# Designing a minibinder against a Clostridiaceae terminase small subunit

Target, the terminase small subunit from Clostridiaceae: MLNPKEQLFCYYFSCFQNLKEASIKAGYPALSAEKTAAKLMGREEIKQQICEYSKQKDMEYLQAMVLSGLERLAFGEINDIIQLMMKRNELDEKQLQNLNLYMVSEIKQKDGCLEVKLFDRYQALKLIQELIQLKQNHGTTEEFLQAFVEGTKQWGGDKDE

Starting minibinder: SARALLERFLAYALAVLFAFAFVKALRSGDPDVERFREDFRDVREQVREAAESDDDWYVRLPQ

The two are predicted to dock like this:
């Protein structure tokens, strides 16, 4: 069980990643700050609390990334999609590789014609509302990050092209 | 070429699928990591098959 000064040390260390600064900011005497911090870091309770604060910050970052992506689905411009549909044969490989296709849910080529479907903007708005109203889940962050990394490894991982 | 277009589509697919899975996990409190992996794997396979075809092709994200 951590007292308030120990809680502040854990929080400030998660911010500064500096033993002396965290100890001083938490209110420990400056002259012994490094020794005090070294002693605190020897305790498992302290390490666990620092880890918890760090996970909260990681979750906030991921939530902001997801919100930004959903905003692009809900409010994003379709200019690149229009350019693709109108000027497909005039685009070179680099231009195709730089198209913003974030809102595209389906692409079909049939009888030489290209057909594109976009995500439902109202569905994206609904997801934004849910994300804003929901609380963070630390377990969710670690598991999805791992799945994200694993998914990209198979796509561009061991296989030569 | 169709390959360049399809690779561009796939590059965004991971981010979109992750965003959907993330919101679902927050809603339920229970992340379904296997469903996310299966969805991405399915899209990647669709892109691979489509890129190897010179004829008609079709790729889509799960909805």
């Amino acid at each position: 069980m951590l007292n308030p000064k120990e809680q502040l040390f854990c929080y400030y260390f998660s911010c500064f990643q500096n033993l002396k600064e965290a100890s001083i900011k938490a209110g420990y005497p400056a002259l012994s700050a490094e020794k005090t911090a070294a002693k605190l870091m020897g305790r498992e309770e302290i390490k666990q609390q620092i880890c918890e604060y760090s996970k909260q910050k990681d979750m906030e970052y991921l939530q902001a990334m997801v919100l930004s992506g959903l905003e692009r689905l809900a409010f994003g411009e379709i200019n690149d999609i229009i350019q693709l549909m109108m000027k497909r044969n005039e685009l070179d490989e680099k231009q195709l590789q730089n198209l913003n296709l974030y809102m595209v849910s389906e692409i079909k080529q049939k009888d030489g014609c290209l057909e594109v479907k976009l995500f439902d903007r109202y569905q994206a708005l609904k997801l934004i509302q849910e994300l804003i109203q929901l609380k963070q889940n630390h377990g969710t962050t670690e598991e999805f990050l791992q799945a994200f990394v694993e998914g990209t490894k198979q796509w561009g991982g061991d296989k030569d092209e | 070429s169709a390959r360049a277009l399809l690779e561009r589509f796939l590059a965004y697919a991971l981010a979109v699928l992750f965003a959907f899975a993330f919101v679902k996990a927050l809603r339920s409190g229970d992340p379904d990591v296997e469903r996310f992996r299966e969805d991405f794997r399915d899209v990647r396979e669709q892109v691979r098959e489509a890129a190897e075809s010179d004829d008609d092709w079709y790729v889509r994200l799960p909805q």

All structures and binding effects here are computed predictions that have not been tested by experiment.

## The binder's helices

Problem: In round 1, how does the A25E, V33F, R44K variant bind compared with the starting design, the initial reference?

Solution: It is predicted to bind about as well, so the reference stays. Binder Ala25 in the first helix and Val33 and Arg44 in the second touch target Phe144, Glu143 and Gln154, respectively. None of their replacements holds a steady contact, which suggests that these interactions contribute little.

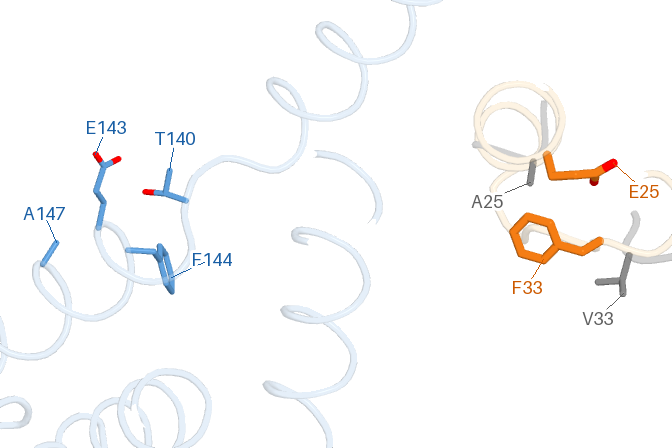
V33F and A25E near target Glu143 and Phe144, with old side chains in gray, new ones in orange and target residues in blue. Only one of the repeated predictions is pictured each time, with dashes for its possible hydrogen bonds; the discussion ignores those that don't recur across predictions.

Problem: In round 2, is the effect of Y12I, F22Y and F36L on affinity enhancing, neutral or detrimental?

Solution: Enhancing, as modelled, and this variant becomes the reference. Binder Ile12 keeps target Leu101 and Tyr102 but lets go of Asn100. Binder Tyr22 stays against target Leu62, Val66 and Leu131 and adds Phe144, while binder Leu36 shifts from target Ala147 to Phe144. Better burial of that ring may help, though no mutation can be credited alone.

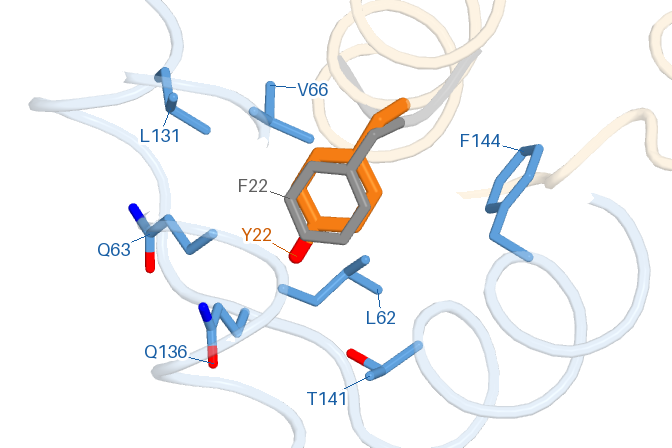
F22Y among target Leu62, Val66, Leu131 and Phe144.

Problem: In round 3, is the effect of V23K, R27I and R37K on affinity positive, negative or null?

Solution: Strongly negative in the prediction. Binder Arg27 and Arg37 give up their salt bridges to target Glu130 and Glu150. Binder Lys23 pairs with target Glu130 instead, but also lies against Leu127 and Leu131, where sheltering a charge from water is probably costly.

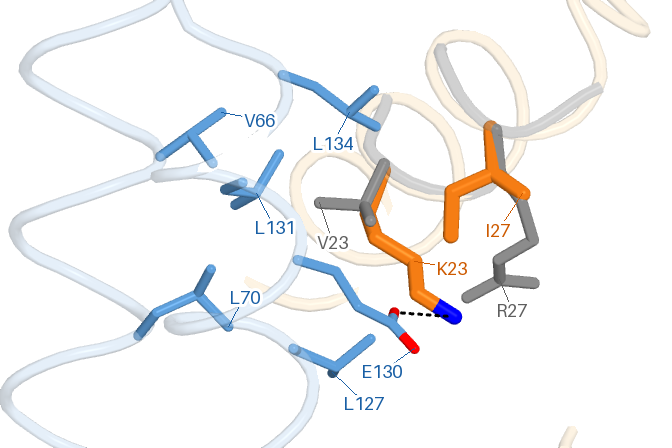
V23K and R27I beside target Leu127, Glu130, Leu131 and Leu134.

## The first helix and the loops flanking the strand

Problem: How does round 4's variant, with L5Q, V33Y and L61G, bind relative to the reference?

Solution: It is predicted to bind far more weakly, and no reliable bound arrangement emerges. In the reference, binder Leu5 nestles against target Leu84, Ile107 and Leu114, and binder Leu61 against target Ser105 and Phe119. Polar glutamine and tiny glycine would plausibly undo this packing, though a bulkier binder Tyr33 near target Phe144 may contribute.

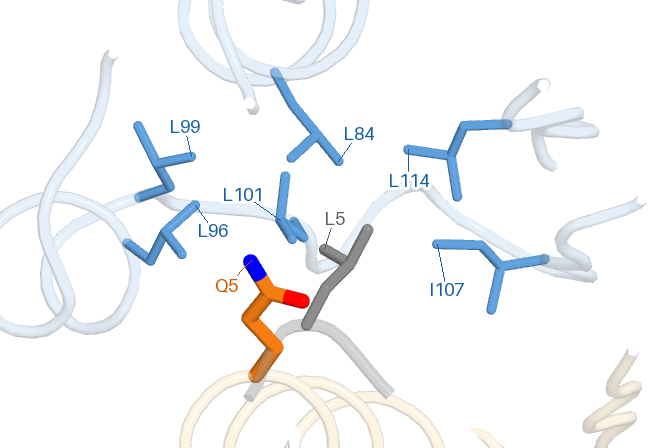
L5Q with target Leu84, Ile107 and Leu114.

Problem: Are round 5's mutations, A4N, D56Y and L61S, enhancing, neutral or detrimental?

Solution: Highly detrimental by prediction, with the binder's placement left uncertain. Beforehand, binder Ala4 touches target Leu96, and binder Asp56 hydrogen-bonds to the backbone of target Asp111. As in round 4, binder position 61 loses the hydrophobic side chain that covers target Phe119, a possible shared cause.

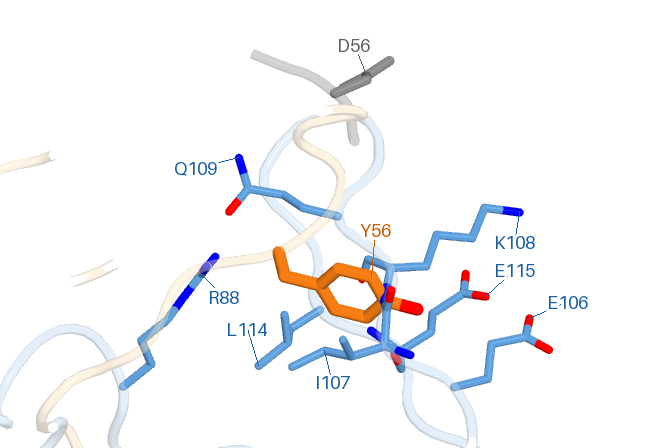
D56Y, overlaid on the earlier design's pose, near target Lys108, Gln109 and Leu114.

Problem: Do L5W, F9I and A25M in round 6 have a positive, negative or null effect?

Solution: Essentially null for computed affinity, so they are not kept. Binder Ile9 only grazes the target, where Phe9 rests on target Val104 and Ile107. Binder Trp5 reaches target Arg88 and Leu96 and hydrogen-bonds to Asn89, perhaps compensating. Binder Met25 meets target Phe144 as alanine does.

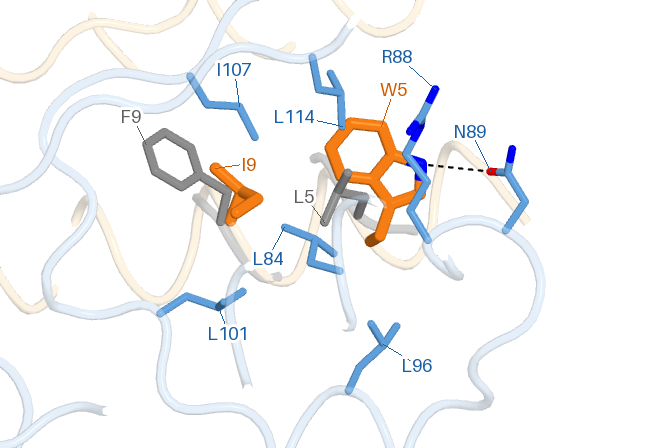
L5W and F9I with target Leu84, Arg88, Asn89 and Ile107.

Problem: What happens to binding with F9R, A19D and F20A in round 7?

Solution: It is expected to be far weaker, and the complex cannot be modelled with confidence. All of these first-helix sites face hydrophobic surface in the reference: binder Phe9 meets target Val104 and Ile107, binder Ala19 meets target Leu70, and binder Phe20 meets target Leu70, Leu73, Phe119 and Leu127. Adding charges and removing rings probably suits this surface poorly.

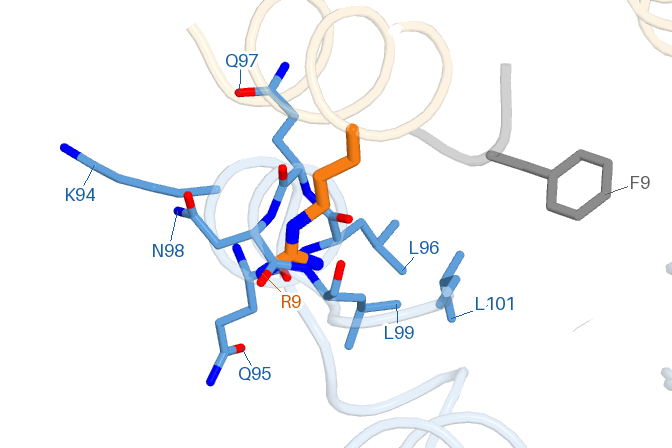
F9R, overlaid on the earlier design's pose, with target Leu96, Leu99 and Leu101.

## Side chains along the first helix and the strand

Problem: In round 8, do F9W and V59I count as enhancing, neutral or detrimental?

Solution: Detrimental to predicted affinity. Binder Trp9 adds contact with target Leu101 and a hydrogen bond to the Val104 backbone, and Ile59 in the binder's strand leans on target Ile107. These gains do not explain the decline, although binder Ser1 loses a hydrogen bond to target Glu93 elsewhere.

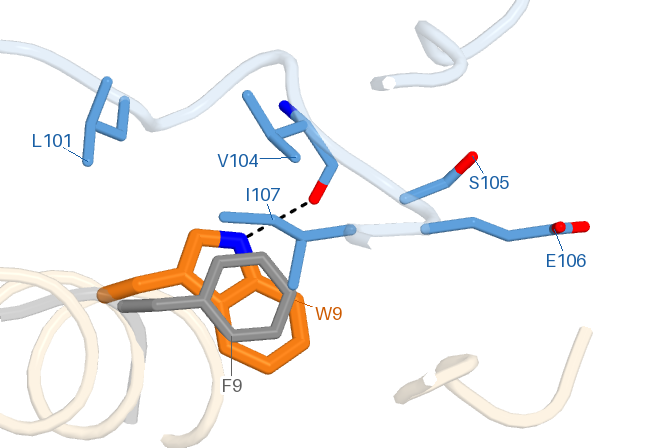
F9W beside target Leu101, Val104 and Ile107.

Problem: Is the effect of round 9's A25L and R60W positive, negative or null?

Solution: Negative, as computed. Binder Leu25 still touches target Phe144, and binder Trp60 still touches target Glu106, now without a complementary charge. Binder Phe20 slips off target Leu70, and binder Leu61 loses its packing against target Ser105, but the contacts offer no clear cause.

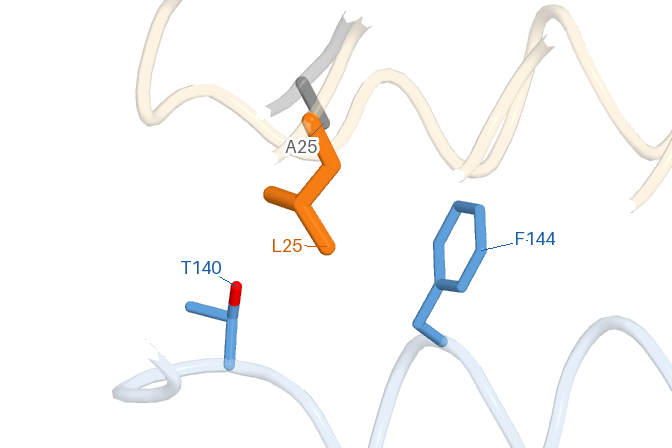
A25L next to target Thr140 and Phe144.

Problem: How does the R8Q, A15P, Y58V variant of round 10 compare with the reference?

Solution: It is modelled to bind more weakly. Binder Gln8 preserves arginine's hydrogen bonds to the backbone of target Gln97 and Leu99. Binder Val58 loses tyrosine's hydrogen bond to target Glu106. Binder Pro15 touches target Phe148, but proline lacks the backbone NH that a helix relies on and may strain the first helix.

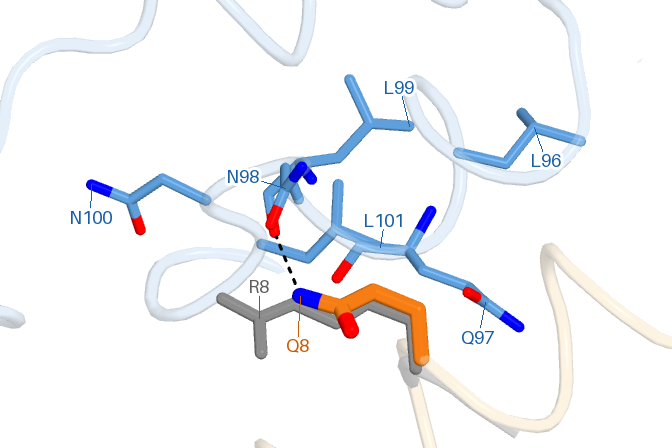
R8Q alongside target Leu96, Gln97 and Leu99.

Problem: Are F20W and P31G in round 11 enhancing, neutral or detrimental?

Solution: Detrimental, according to the prediction. Binder Trp20 retains target Leu127 but loses Leu70, Leu73 and Phe119, suggesting that the larger ring fits this pocket poorly. In the loop between the binder's helices, Gly31 only brushes target Phe144, on which proline rests, and may add flexibility.

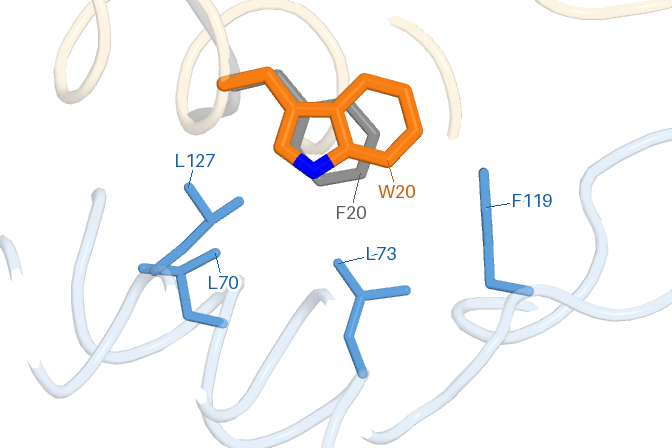
F20W with target Leu70, Leu73, Phe119 and Leu127.

Problem: In round 12, do A21Q, V23L and L61M have a positive, negative or null effect?

Solution: Negative for modelled affinity. Polar binder Gln21 makes little of alanine's contact with target Phe144. Binder Leu23 trades target Glu130 for Leu131, and binder Met61 keeps its backbone bond to target Ser105 but stops packing against it. Small losses of fit may add up.

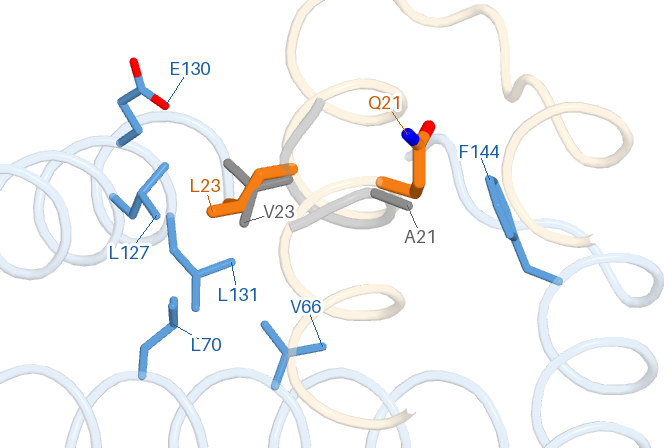
V23L and A21Q near target Leu127, Leu131 and Phe144.

Problem: How well does round 13's F9Y, R60H variant bind?

Solution: It is predicted to bind much as the reference does, and is set aside. Binder Tyr9 keeps target Val104 and Ile107 and adds hydrogen bonds to the target backbone at Val104 and Ser105. These may only repay the cost of taking a hydroxyl out of water. Binder His60 stays against target Glu106.

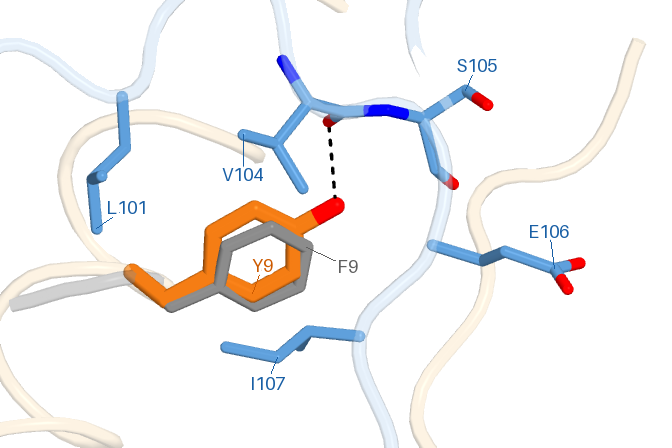
F9Y beside target Val104, Ser105 and Ile107.

Problem: In round 14, is the effect of I12E and L61V enhancing, neutral or detrimental?

Solution: Enhancing in the prediction, and this variant becomes the reference. Binder Glu12 still lies against target Leu101 and Tyr102, but now hydrogen-bonds to their backbone and forms a salt bridge with target Arg72, which isoleucine cannot do. Binder Val61 retains leucine's contacts with target Ser105 and Phe119. The new polar network is a plausible explanation, though neither mutation is tested alone.

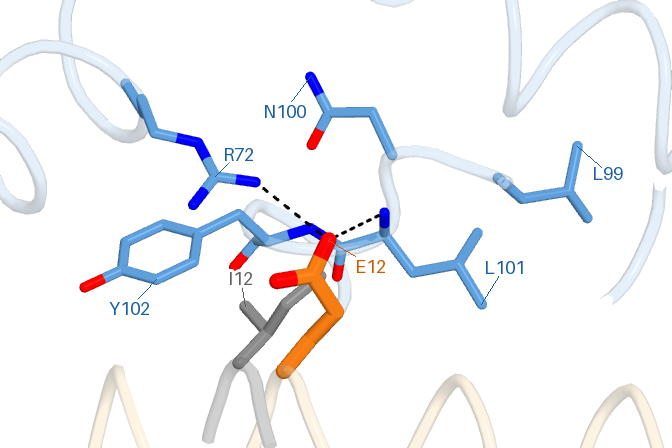
I12E with target Arg72, Leu101 and Tyr102.

## The strand beside target Glu106, and the helix surfaces

Problem: Is the effect of L26Q, V33A and Y58S in round 15 positive, negative or null?

Solution: About null, as computed, so the reference stays. Binder Gln26 exchanges target Leu134 and Phe144 for Leu131 and a backbone hydrogen bond to Asn137. Binder Ala33 moves from target Ala147 to Glu143 and Phe144. Binder Ser58 still hydrogen-bonds to target Glu106, suggesting that the tyrosine ring is dispensable.

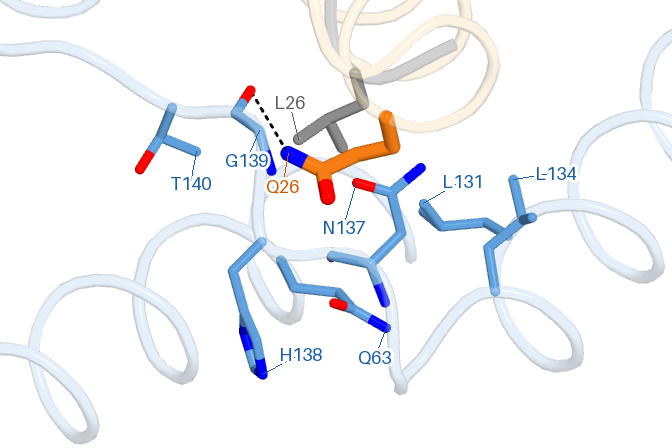
L26Q near target Leu131, Leu134 and Asn137.

Problem: With A15W, A19F and R60Y, how does round 16's variant bind?

Solution: Its expected affinity is about that of the reference, which is retained. Binder Trp15 leaves target Tyr102 for Met65 and Phe148, binder Phe19 extends from target Leu70 to Val66 and Gly69, and binder Tyr60 remains on target Glu106. The added packing may be offset by binder Glu12 losing its hydrogen bond to target Tyr102.

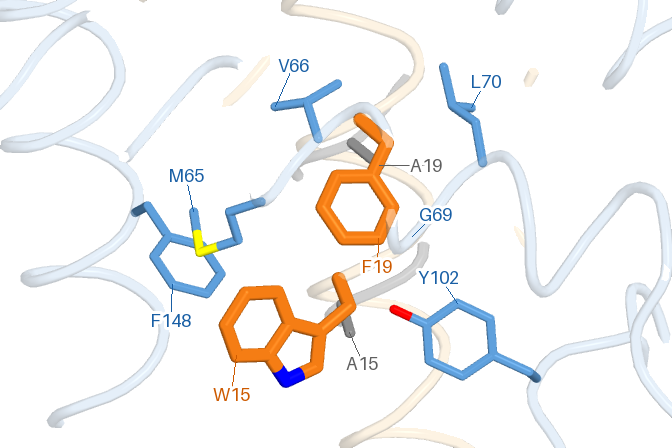
A19F and A15W among target Met65, Val66, Leu70 and Phe148.

Problem: Are round 17's A2K, A51I and Y58D enhancing, neutral or detrimental?

Solution: Neutral by prediction, and they are not carried forward. Binder helix positions 2 and 51 have no lasting target contact before or after. Binder Asp58 sits near the like charge of target Glu106, but also touches target Lys108, whose positive charge may soften the repulsion.

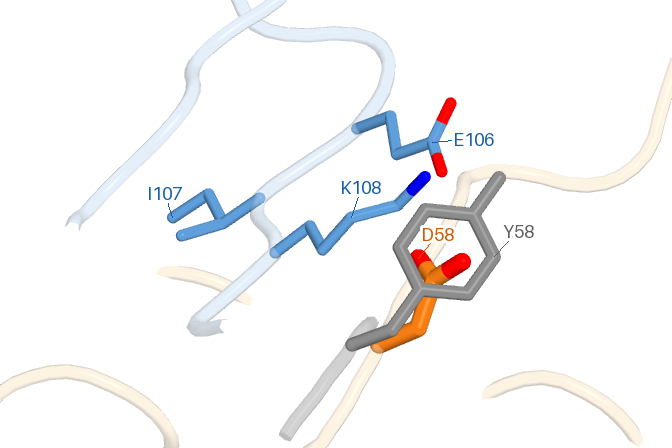
Y58D beside target Glu106 and Lys108.

Problem: Do F9H and R60S in round 18 have a positive, negative or null effect?

Solution: Strongly negative for predicted affinity. Binder His9 abandons target Val104 and Ile107 for Leu101 and a hydrogen bond to the Leu99 backbone. Binder Ser60 still touches target Glu106, but binder Val59 stops packing against target Ile107. The more polar ring probably leaves this hydrophobic patch poorly covered, though serine may also weaken the strand.

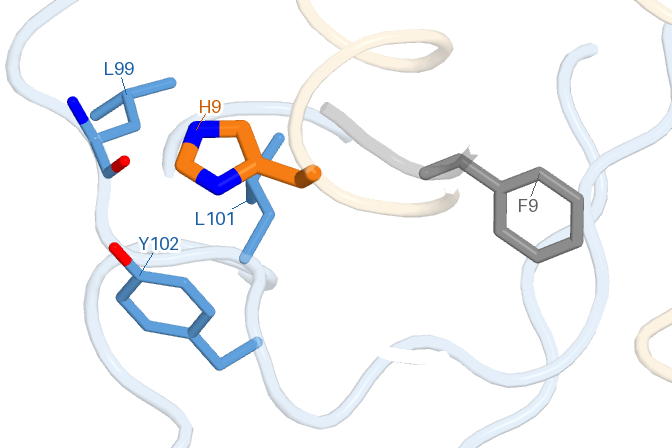
F9H, with the old binder overlaid on the new pose, near target Leu99, Leu101 and Tyr102.

Problem: How does the F20M, Y58H, V59K variant of round 19 bind compared with the reference?

Solution: It is predicted to bind far more weakly, with no dependable model of the complex. In the reference, binder Phe20 sits among target Leu73, Phe119 and Leu127, and binder Val59 pairs with and leans on target Ile107. Losing the ring and placing a charge by that isoleucine are the likelier causes, since binder position 58 tolerates serine and aspartate.

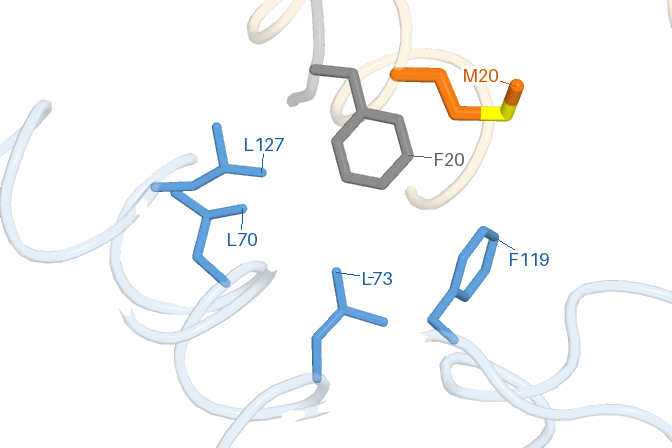
F20M, overlaid on the earlier design's pose, with target Leu73, Phe119 and Leu127.

## The whole interface

The best design comes from round 14 and is predicted to bind far better than the start, from which it differs by Y12E, F22Y, F36L and L61V.

Its sequence: SARALLERFLAEALAVLFAFAYVKALRSGDPDVERLREDFRDVREQVREAAESDDDWYVRVPQ

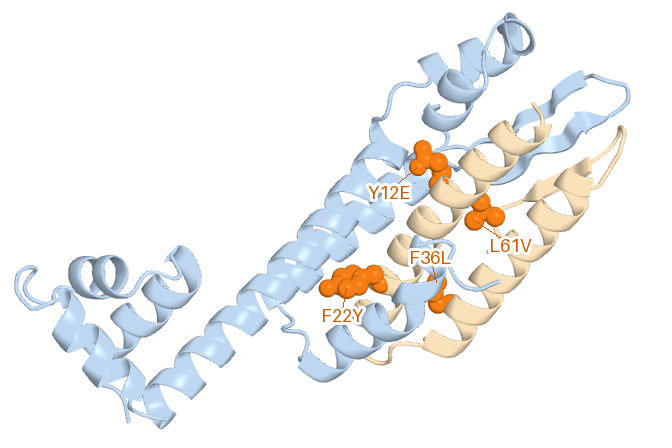
The final complex, with the target in pale blue, the binder in pale orange and side chains that differ from the start as orange spheres.

Because mutations come in groups, preferences at single positions are inferences. The predictions favor a largely hydrophobic face on the binder's first helix, with phenylalanine or tyrosine at position 9 over target Val104 and Ile107, and phenylalanine at position 20 against target Leu73, Phe119 and Leu127. Binder Tyr22, introduced alongside Leu36, spans target Leu62, Val66, Leu131 and Phe144. Charges appear suited to sites with a partner, as with binder Glu12 at target Arg72 and binder Arg27 at target Glu130.

The favored design also pairs the backbone of binder Trp57, Val59 and Val61 with target Gln109, Ile107 and Ser105, and valine or leucine at binder position 61 covers target Phe119. Binder positions 25, 33, 58 and 60 each accept several side chains without evident gain.

The predictions disfavor variants that put charges at binder positions 9, 19, 23 or 59, histidine at 9, glycine or serine at 61, or proline within the first helix, as well as those that replace Phe20. Extra bulk brings no consistent benefit, so the pattern favors matching each side chain's shape and polarity to the surface it covers.